Target sequence, protein GrpE from the Parcubacteria group: MTDDDKKLKNEAENEDITFETELDSDNAKDPVEMIKTLKEKLKISQKERQEYLEGWQRTKADFVNAKKHEEEERGEFVKFSKRELIKELLPTLDSFHTAFGNKEAWEKVDLNWRMGVQYIYSQLLGALEKHGITLIDPKVGEPFDPAKHASISTVPTANKAEDHTVQAVVQKGYALHGKILEPARVKIYEYRE

Starting antibody Fv: VH: QVELVQSGAEVKKPGESLKISCKGSGYTFEWYPMGWVRQAPGKGLEWMGIIFPIGSESRYSPSFQGQVTISADKSISTAYLQWSSLKASDTAMYYCAREGYGDRGFTYEYWGQGTLVTVSS VL: DIALTQPASVSGSPGQSITISCTGTSSDVGRYYGVSWYQQHPGKAPKLMIYEDSDRPSGVSNRFSGSKSGNTASLTISGLQAEDEADYYCSSFVYSTLTWVFGGGTKLTVL

Folding the sequences together gives this model.
């Protein structure tokens, strides 16, 4: 019978154990001592089995946790693997903004060419947005946010309520999956009496 | 995530003006052109025109040139369709629609719920 | 000036295949960006089913297929189901005018 391992009750009901008995030869003639010796050996064997099982369960849990951590790290790598390529494209986006902003020169361009350029720009932006790019384009009067904006100059104001608000956006910013790639470059109001 | 929400149904008389709206959310509004499509009762879809919010440039179907004004206010992510003088024949469902991404950039992938305009005396 | 001509109606029984045609008046039809197809159920906004002649957006059943030969585009619906009963429109970007055009629409009845 088992020496009391409740976790192994089905095994305890049906098991026999092989022992090395040569160390017990002098005591083998005493039935009471032989029973004690066999019970002690059975108890040790069951404890060792339980220890291996617990060790295996801990190893399995550790492996599952490590795999989850690796999968999380791989997900972040994929999100940001294109960061440097995207940053190299940002000047190209700025060139489109410059072209559109020069209204006199832009409106002299043939309509078919203007629409074609706008379609190309929209397709490029759509691809970037699909990959997690978002625009940082604060509105005039919006509070300056140093996490998203870079002040390049100040504009004096007599209106205290405008202090440290965006006066103009000089260059739009961009974020990738919410992380800043380029801050928006802005002019801000500065209150002067 | 992309959502186009249009203004509510309108009941008007001939000669009245009207401006209906389409608000885009879940994307960068100014990056995508917005189209307008008419559907008269029991009839098919008719492309009316398109607006590029970045440049504030509109283009119209020849059938609608001079009949309506398409505009946008990118500061509130909203496109507009406007009549200065409605006619009974303007009775229709009006949809806004946004182009898709990349290879779908010349299709209308996202649609508003529609604005029913009824013009009757 | 470009027009897209569709049959006014088509019908089929469940499990059958049907084909809706869309014929343009000019070789400019679908020339640069293909023909697209839209499904519209009564009281609902249109839904993009096919773009660039034959491509399906994510979430559109592979029972819908498109093709184009010359000035004629075709939408084929295989394994016809009751929920396929709707109006279907083809559409094309017209490069020469920088405009879009829709076909007249086809009412599909599932018998």
């Amino acid at each position: 019978m088992t020496d009391d391992d409740k976790k192994l009750k089905n095994e305890a009901e049906n098991e026999d154990i092989t022992f090395e008995t040569e160390l017990d030869s002098d005591n083998a003639k005493d039935p009471v001592e032989m029973i004690k010796t066999l019970k002690e050996k059975l108890k040790i064997s069951q404890k060792e089995r339980q220890e291996y099982l617990e060790g295996w369960q801990r190893t399995k849990a550790d492996f599952v946790n490590a795999k989850k951590h690796e999968e999380e790290e791989r997900g972040e790598f994929v999100k940001f693997s294109k960061r440097e390529l995207i940053k190299e494209l940002l000047p190209t986006l700025d060139s489109f903004h410059t072209a559109f902003g020069n209204k006199e020169a832009w409106e002299k361009v043939d309509l078919n060419w203007r629409m074609g350029v706008q379609y190309i720009y929209s397709q490029l932006l759509g691809a970037l947005e699909k990959h997690g790019i978002t625009l940082i384009d604060p509105k005039v009067g919006e509070p300056f946010d140093p996490a998203k904006h870079a002040s390049i100059s100040t504009v004096p104001t007599a209106n205290k309520a405008e202090d440290h608000t965006v006066q103009a956006v000089v260059q739009k910013g961009y974020a990738l999956h919410g992380k800043i790639l380029e801050p928006a470059r802005v002019k801000i109001y500065e209150y002067r009496e | 995530q992309v959502e186009l929400v249009q203004s509510g149904a309108e009941v008007k008389k001939p000669g009245e003006s009207l401006k209906i709206s389409c608000k885009g959310s879940g994307y960068t509004f100014e990056w995508y052109p917005m189209g307008w499509v008419r559907q008269a009762p029991g009839k098919g879809l008719e492309w009316m025109g398109i607006i590029f919010p970045i440049g504030s440039e509109s283009r119209y179907s020849p059938s609608f040139q001079g009949q309506v004004t398409i505009s946008a206010d990118k500061s509130i992510s909203t496109a507009y369709l406007q009549w200065s003088s409605l006619k009974a024949s303007d009775t229709a469902m009006y949809y806004c629609a946004r182009e898709g991404y990349g290879d779908r950039g010349f299709t209308y992938e996202y649609w508003g719920q529609g604005t029913l305009v009824t013009v009757s005396s | 000036d470009i027009a897209l001509t569709q049959p006014a109606s088509v019908s089929g029984s469940p499990g059958q295949s049907i084909t809706i045609s869309c014929t343009g008046t000019s070789s400019d039809v679908g020339r640069y960006y293909g023909v697209s197809w839209y499904q519209q159920h009564p009281g609902k906004a249109p839904k993009l089913m096919i773009y660039e002649d034959s491509d399906r957006p994510s979430g559109v059943s592979n029972r819908f297929s498109g093709s184009k030969s010359g000035n004629t585009a075709s939408l084929t619906i295989s394994g016809l189901q009751a929920e396929d009963e709707a109006d279907y429109y083809c559409s094309s970007f017209v490069y020469s005018t920088l405009t879009w055009v829709f076909g007249g629409g086809t009412k599909l009845t599932v018998l």

The site is largely helical, running from Phe100 through Met115, Gln118 and Tyr119 to Glu129, with Leu135 on a nearby strand. Numbering is sequential along each chain, not by an antibody scheme, and numbered residues without a heavy-chain or light-chain label are the target's. All structures and outcomes here are computed predictions about the interface, not measurements.

Problem 1. Heavy-chain Tyr32 rests against Gly126 and Glu129, hydrogen-bonding to the latter, and light-chain Trp100 lies against Tyr119. How would mutating heavy-chain tyrosine 32 to alanine and light-chain tryptophan 100 to histidine change the interaction?

Solution. It is predicted to change little, so the starting antibody remains the working design. The alanine has no lasting contact and the histidine only grazes Tyr119. The contacts do not explain why these losses are tolerated.

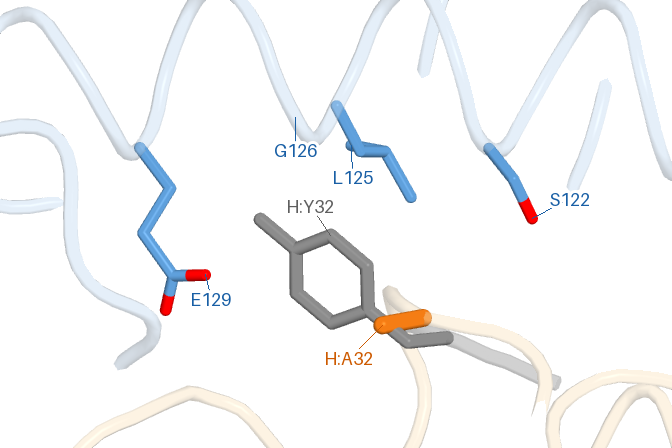
Heavy-chain tyrosine 32 (gray) to alanine (orange), with target residues including Gly126 and Glu129 in blue. Each close-up shows one of several predicted models, with close polar atoms joined by dashes; the text follows the consensus of the predictions, so the two can differ.

Problem 2. Light-chain Leu98 sits against Asn112 and Met115. Would mutating light-chain leucine 98 to methionine help or hurt?

Solution. It is predicted to help, and this mutant becomes the working design. Methionine meets the same residues, so its flexible, unbranched side chain may simply fit them better.

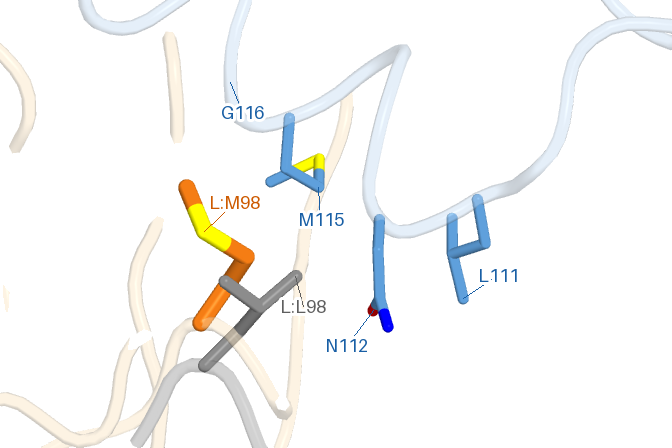
Light-chain leucine 98 to methionine, near Asn112 and Met115.

Problem 3. Heavy-chain Ile54 nestles against Phe100 and Tyr121, while heavy-chain Gly102 brushes Gln123. Should heavy-chain isoleucine 54 to leucine and glycine 102 to glutamate go into affinity maturation?

Solution. No; together they are expected to undermine binding. The mutant cannot be placed reliably on the target, so contacts offer no explanation.

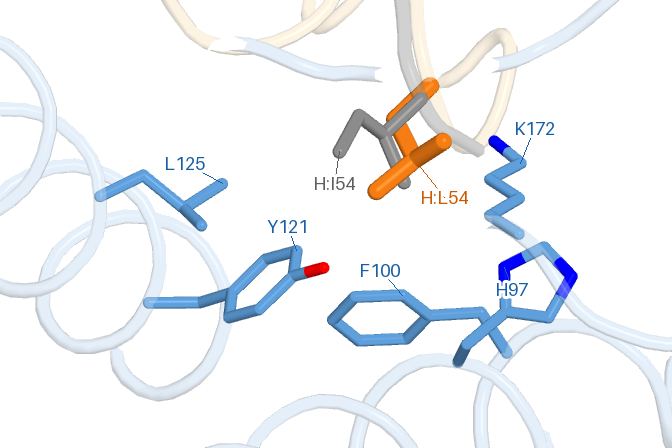
Heavy-chain isoleucine 54 to leucine, near Phe100 and Tyr121.

Problem 4. Heavy-chain Tyr32 still contacts Gly126 and Glu129. How would heavy-chain tyrosine 32 to alanine, alone, change the interaction?

Solution. It would weaken it, by prediction. The mutant's binding position is uncertain, but losing the ring and its hydrogen bond is a plausible cause. Since the first mutant tolerates that loss, the cost seems to depend on context.

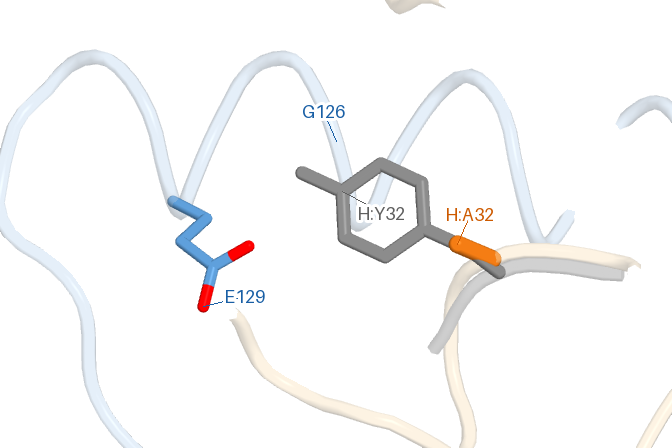
Heavy-chain tyrosine 32 to alanine, overlaid on the earlier design's pose beside Gly126 and Glu129.

Problem 5. Heavy-chain Tyr32 meets Gly126 and Glu129, and light-chain Met98 meets Asn112 and Met115. Would heavy-chain tyrosine 32 to threonine with light-chain methionine 98 to aspartate help or hurt?

Solution. The pair is predicted to hurt badly, and no dependable pose emerges. A charge beside nonpolar Met115 may compound the loss of the ring, though the two effects cannot be separated.

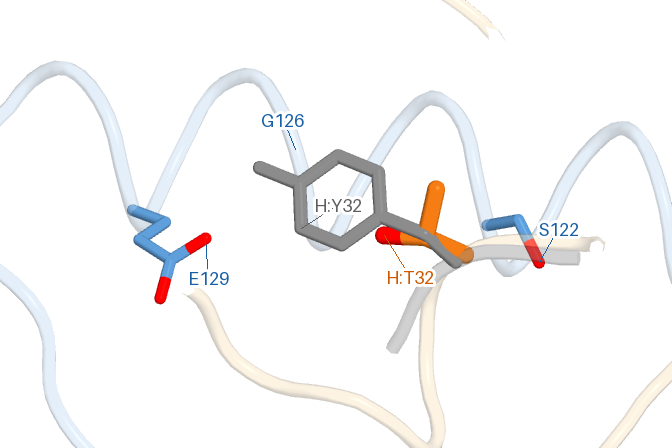
Heavy-chain tyrosine 32 to threonine, overlaid on the earlier design's pose beside Ser122, Gly126 and Glu129.

Problem 6. Heavy-chain Thr28 hydrogen-bonds to Glu129 and leans on Leu135, while heavy-chain Gly55 grazes Gln118. Should heavy-chain threonine 28 to phenylalanine and glycine 55 to histidine go forward?

Solution. No; they appear to reduce modelled binding. Both add bulk and phenylalanine lacks the hydroxyl, but without a trustworthy pose, crowding and lost hydrogen bonding remain guesses.

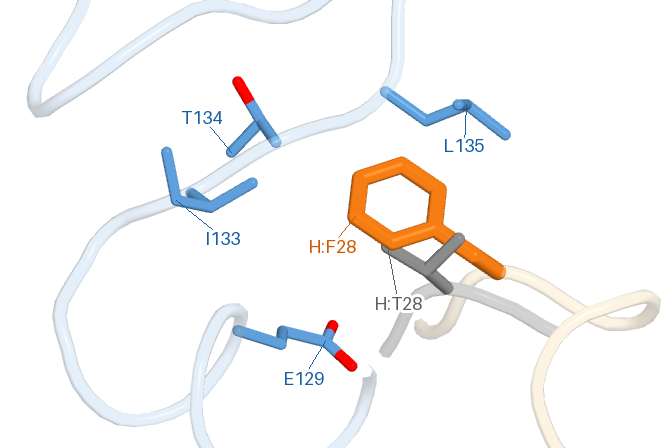
Heavy-chain threonine 28 to phenylalanine, near Glu129 and Leu135.

Problem 7. Heavy-chain Tyr32 engages Gly126 and Glu129, and heavy-chain Gly102 just reaches Gln123. How would heavy-chain tyrosine 32 to arginine and glycine 102 to lysine change the interaction?

Solution. They likely would not change predicted binding, and the working design stays. Arginine skims Ser122, Gly126 and Glu129, while lysine finds no stable partner. Heavy-chain Ile50 gains a contact with Tyr119 as light-chain Trp100 loses one, so the changes may offset each other.

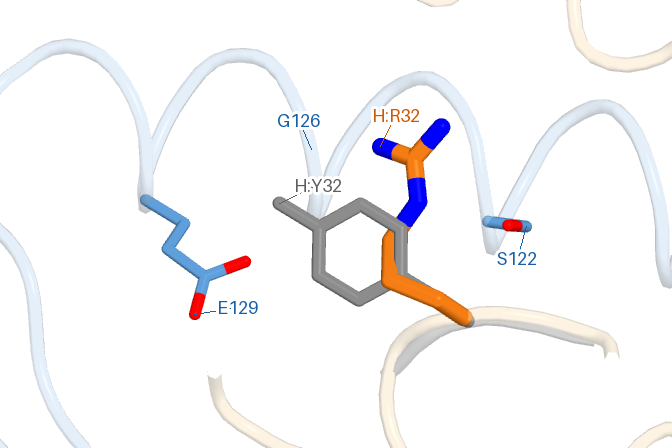
Heavy-chain tyrosine 32 to arginine, near Ser122, Gly126 and Glu129.

Problem 8. Heavy-chain Ile54 contacts Phe100 and Tyr121, and heavy-chain Gly55 brushes Gln118. Would heavy-chain isoleucine 54 to valine and glycine 55 to threonine help or hurt?

Solution. They are predicted to help greatly, and both enter the working design. Valine keeps both aromatic partners, while threonine presses against Phe100 and Gln118 and hydrogen-bonds to the latter. Heavy-chain Trp31 also reaches Tyr121. Threonine's methyl and hydroxyl probably suit this mixed surface, and the smaller valine may make room, but the credit belongs to the pair.

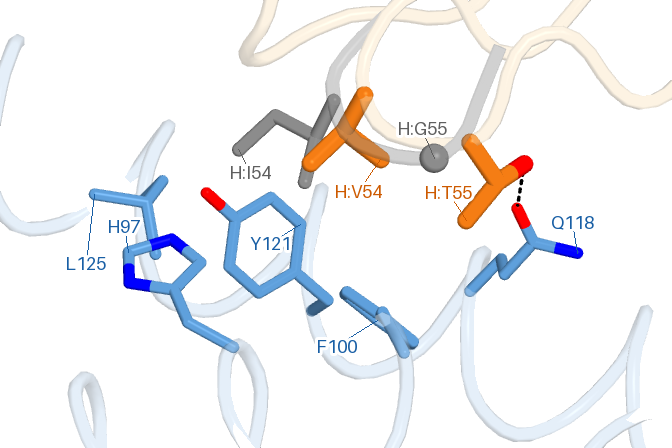
Heavy-chain isoleucine 54 to valine and glycine 55 to threonine, near Phe100, Gln118 and Tyr121.

Problem 9. Heavy-chain Tyr27 grazes Glu129, and heavy-chain Phe52 covers Met115, Gln118 and Tyr119. Should heavy-chain tyrosine 27 to leucine and phenylalanine 52 to histidine go into affinity maturation?

Solution. No; predicted binding falls sharply. Leucine settles against Glu129, but histidine retains only Gln118 and Tyr119. A smaller, more polar ring that leaves Met115 is the likelier cause.

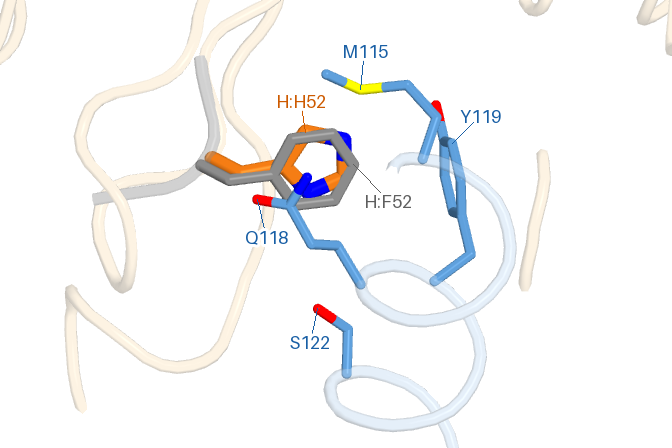
Heavy-chain phenylalanine 52 to histidine, near Met115, Gln118 and Tyr119.

Problem 10. Heavy-chain Val54 touches Phe100 and Tyr121, and heavy-chain Thr55 touches Phe100 and Gln118. How would heavy-chain valine 54 to threonine and threonine 55 to serine change the interaction?

Solution. They would be expected to weaken it. The new threonine keeps Phe100 but loses Tyr121, which heavy-chain Trp31 also loses. Serine keeps the Gln118 hydrogen bond and adds a backbone one with Lys103, yet gives up the close packing. Nonpolar contact seems to matter more here than an added hydrogen bond.

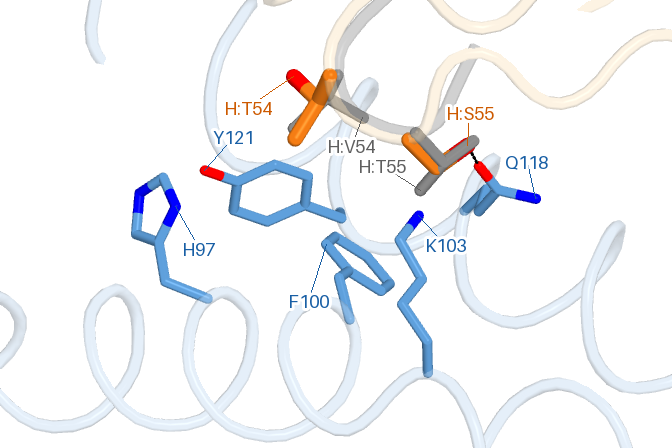
Heavy-chain valine 54 to threonine and threonine 55 to serine, near Phe100, Lys103, Gln118 and Tyr121.

Problem 11. Heavy-chain Glu57 forms a salt bridge with Arg114 and hydrogen-bonds to Trp106 and Gln118; heavy-chain Gly105 has no consistent partner. Would heavy-chain glutamate 57 to aspartate and glycine 105 to serine help or hurt?

Solution. They help in the prediction, and both join the working design. Aspartate preserves those polar contacts, and serine brushes Gln123. Heavy-chain Pro33 now meets Tyr119, and heavy-chain Thr55 meets Trp106. The shorter acid may draw the surfaces closer, although serine could also contribute.

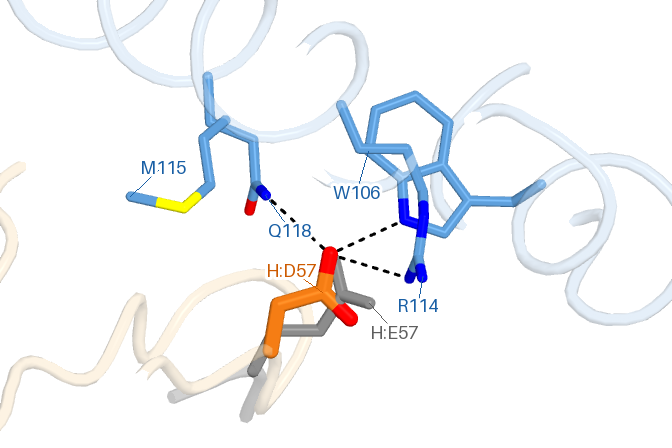
Heavy-chain glutamate 57 to aspartate, near Trp106, Arg114 and Gln118.

Problem 12. Heavy-chain Thr55 fits against Phe100, Trp106 and Gln118 and hydrogen-bonds with Lys103 and Gln118; heavy-chain Phe106 rests on Tyr119. Should heavy-chain threonine 55 to aspartate and phenylalanine 106 to tyrosine go forward?

Solution. No; they seem to undermine computed binding. Tyrosine keeps Tyr119. Aspartate retains Phe100 and the hydrogen bonds, adding one to Trp106, but no longer fits snugly against Trp106 or Gln118. Among other shifts, heavy-chain Asp57 loses its Trp106 bond, and heavy-chain Arg59 approaches the like-charged Arg114. A second acid may disturb this polar network.

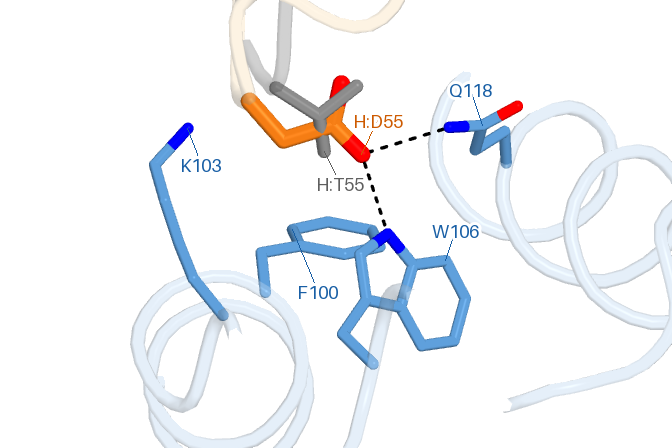
Heavy-chain threonine 55 to aspartate, near Phe100, Trp106 and Gln118.

Problem 13. Heavy-chain Trp31 spans Tyr121, Leu125, Glu129 and Ile133 through Leu135, while heavy-chain Asp57 pairs with Trp106, Arg114 and Gln118. How would heavy-chain tryptophan 31 to glycine and aspartate 57 to phenylalanine change the interaction?

Solution. They would weaken the modelled interaction. Glycine keeps only a backbone hydrogen bond with Ser122, and neighboring heavy-chain Tyr32 loses its packing. Phenylalanine lies against Leu111, Arg114, Met115 and Gln118, which apparently cannot repay the missing indole ring, salt bridge and hydrogen bonds.

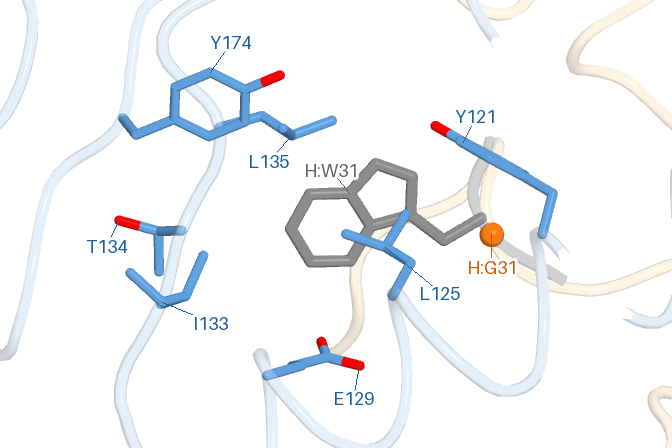
Heavy-chain tryptophan 31 to glycine, near Tyr121, Leu125 and Leu135.

Problem 14. Heavy-chain Thr28 contacts Glu129 and Leu135, and heavy-chain Thr55 contacts Phe100, Lys103, Trp106 and Gln118. Would heavy-chain threonine 28 to asparagine and threonine 55 to serine help or hurt?

Solution. They are predicted to hurt. Both keep their hydrogen bonds, but asparagine leaves Leu135, and serine loses the packing against Phe100, Trp106 and Gln118. This suggests that one or both threonine methyl groups matter.

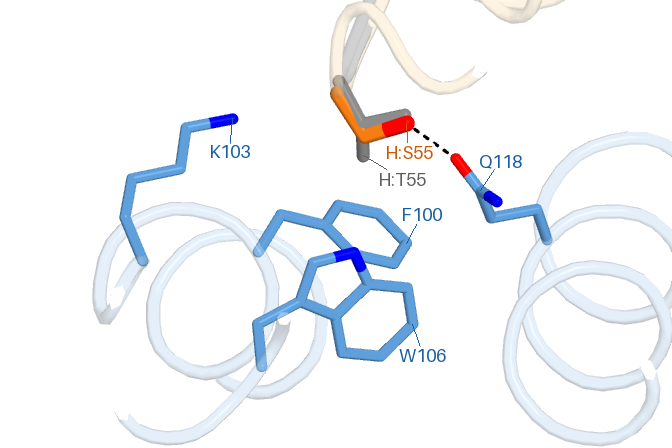
Heavy-chain threonine 55 to serine, near Phe100, Trp106 and Gln118.

Problem 15. Heavy-chain Tyr32 lies against Gly126 and Glu129, and light-chain Met98 against Asn112 and Met115. Should heavy-chain tyrosine 32 to alanine and light-chain methionine 98 to phenylalanine go into affinity maturation?

Solution. No; binding is expected to suffer. Alanine only grazes Ser122, while phenylalanine keeps Met115 and trades Asn112 for Gly116 and Tyr119. The alanine is unfavorable alone in an earlier design, so phenylalanine need not be at fault.

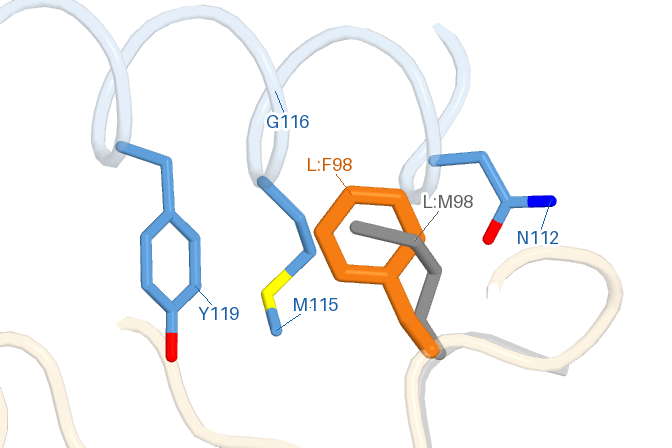
Light-chain methionine 98 to phenylalanine, near Met115, Gly116 and Tyr119.

Problem 16. Heavy-chain Tyr32 contacts Gly126 and Glu129, and light-chain Trp100 contacts Tyr119. How would heavy-chain tyrosine 32 to alanine and light-chain tryptophan 100 to histidine change the present working design's interaction?

Solution. They are predicted to weaken it. Alanine just reaches Ser122, and histidine skims Tyr119. Heavy-chain Pro33 also loses Tyr119, and heavy-chain Tyr101 loses Lys130. The starting antibody lacks those contacts, which may be why the same mutations cost little there.

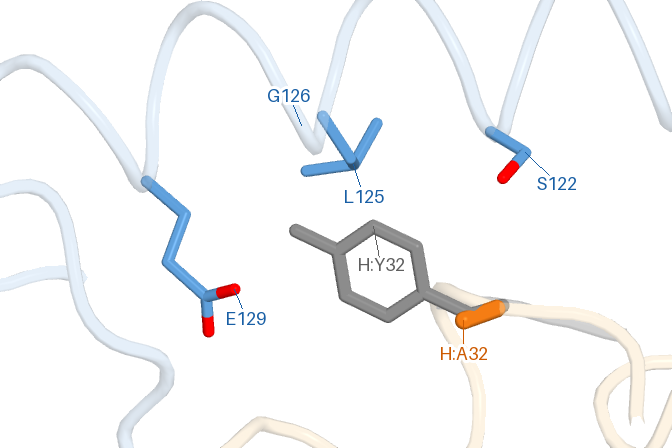
Heavy-chain tyrosine 32 to alanine, near Ser122, Gly126 and Glu129.

The best design overall is the mutant from Problem 11, predicted to bind far better than the start. It carries light-chain leucine 98 to methionine and, in the heavy chain, isoleucine 54 to valine, glycine 55 to threonine, glutamate 57 to aspartate and glycine 105 to serine.

Final sequence: VH: QVELVQSGAEVKKPGESLKISCKGSGYTFEWYPMGWVRQAPGKGLEWMGIIFPVTSDSRYSPSFQGQVTISADKSISTAYLQWSSLKASDTAMYYCAREGYGDRSFTYEYWGQGTLVTVSS VL: DIALTQPASVSGSPGQSITISCTGTSSDVGRYYGVSWYQQHPGKAPKLMIYEDSDRPSGVSNRFSGSKSGNTASLTISGLQAEDEADYYCSSFVYSTMTWVFGGGTKLTVL

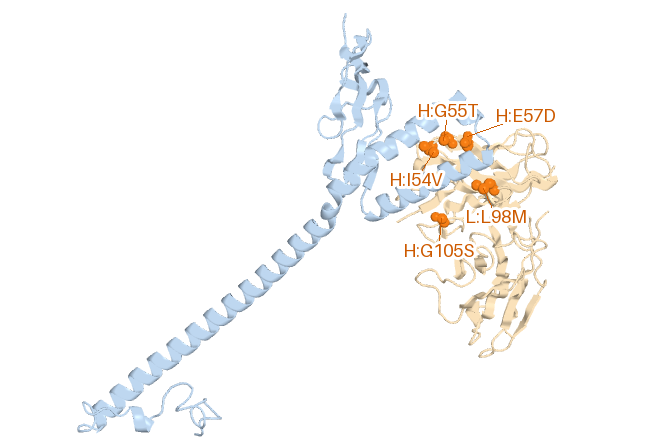
The final complex, with the target pale blue, the antibody pale orange and the mutated side chains as orange spheres.

Against this target, the predictions favor aromatic residues along the helical face: heavy-chain Trp31 across Leu125 and the adjacent strand, heavy-chain Phe52 over Met115 and Tyr119, and, in most contexts, heavy-chain Tyr32 at Glu129. They favor compact, branched residues near Phe100, with heavy-chain Val54 supplying nonpolar contact and heavy-chain Thr55 both packing and hydrogen-bonding, much as heavy-chain Thr28 does at Leu135 and Glu129. A short acid at heavy-chain position 57 appears to suit Arg114, and flexible methionine at light-chain position 98 suits Met115.

Although most of the evidence comes from paired mutations, the predictions argue against stripping those aromatic rings, placing acids at heavy-chain position 55 or light-chain position 98, and giving up close packing even when the hydrogen bonds survive.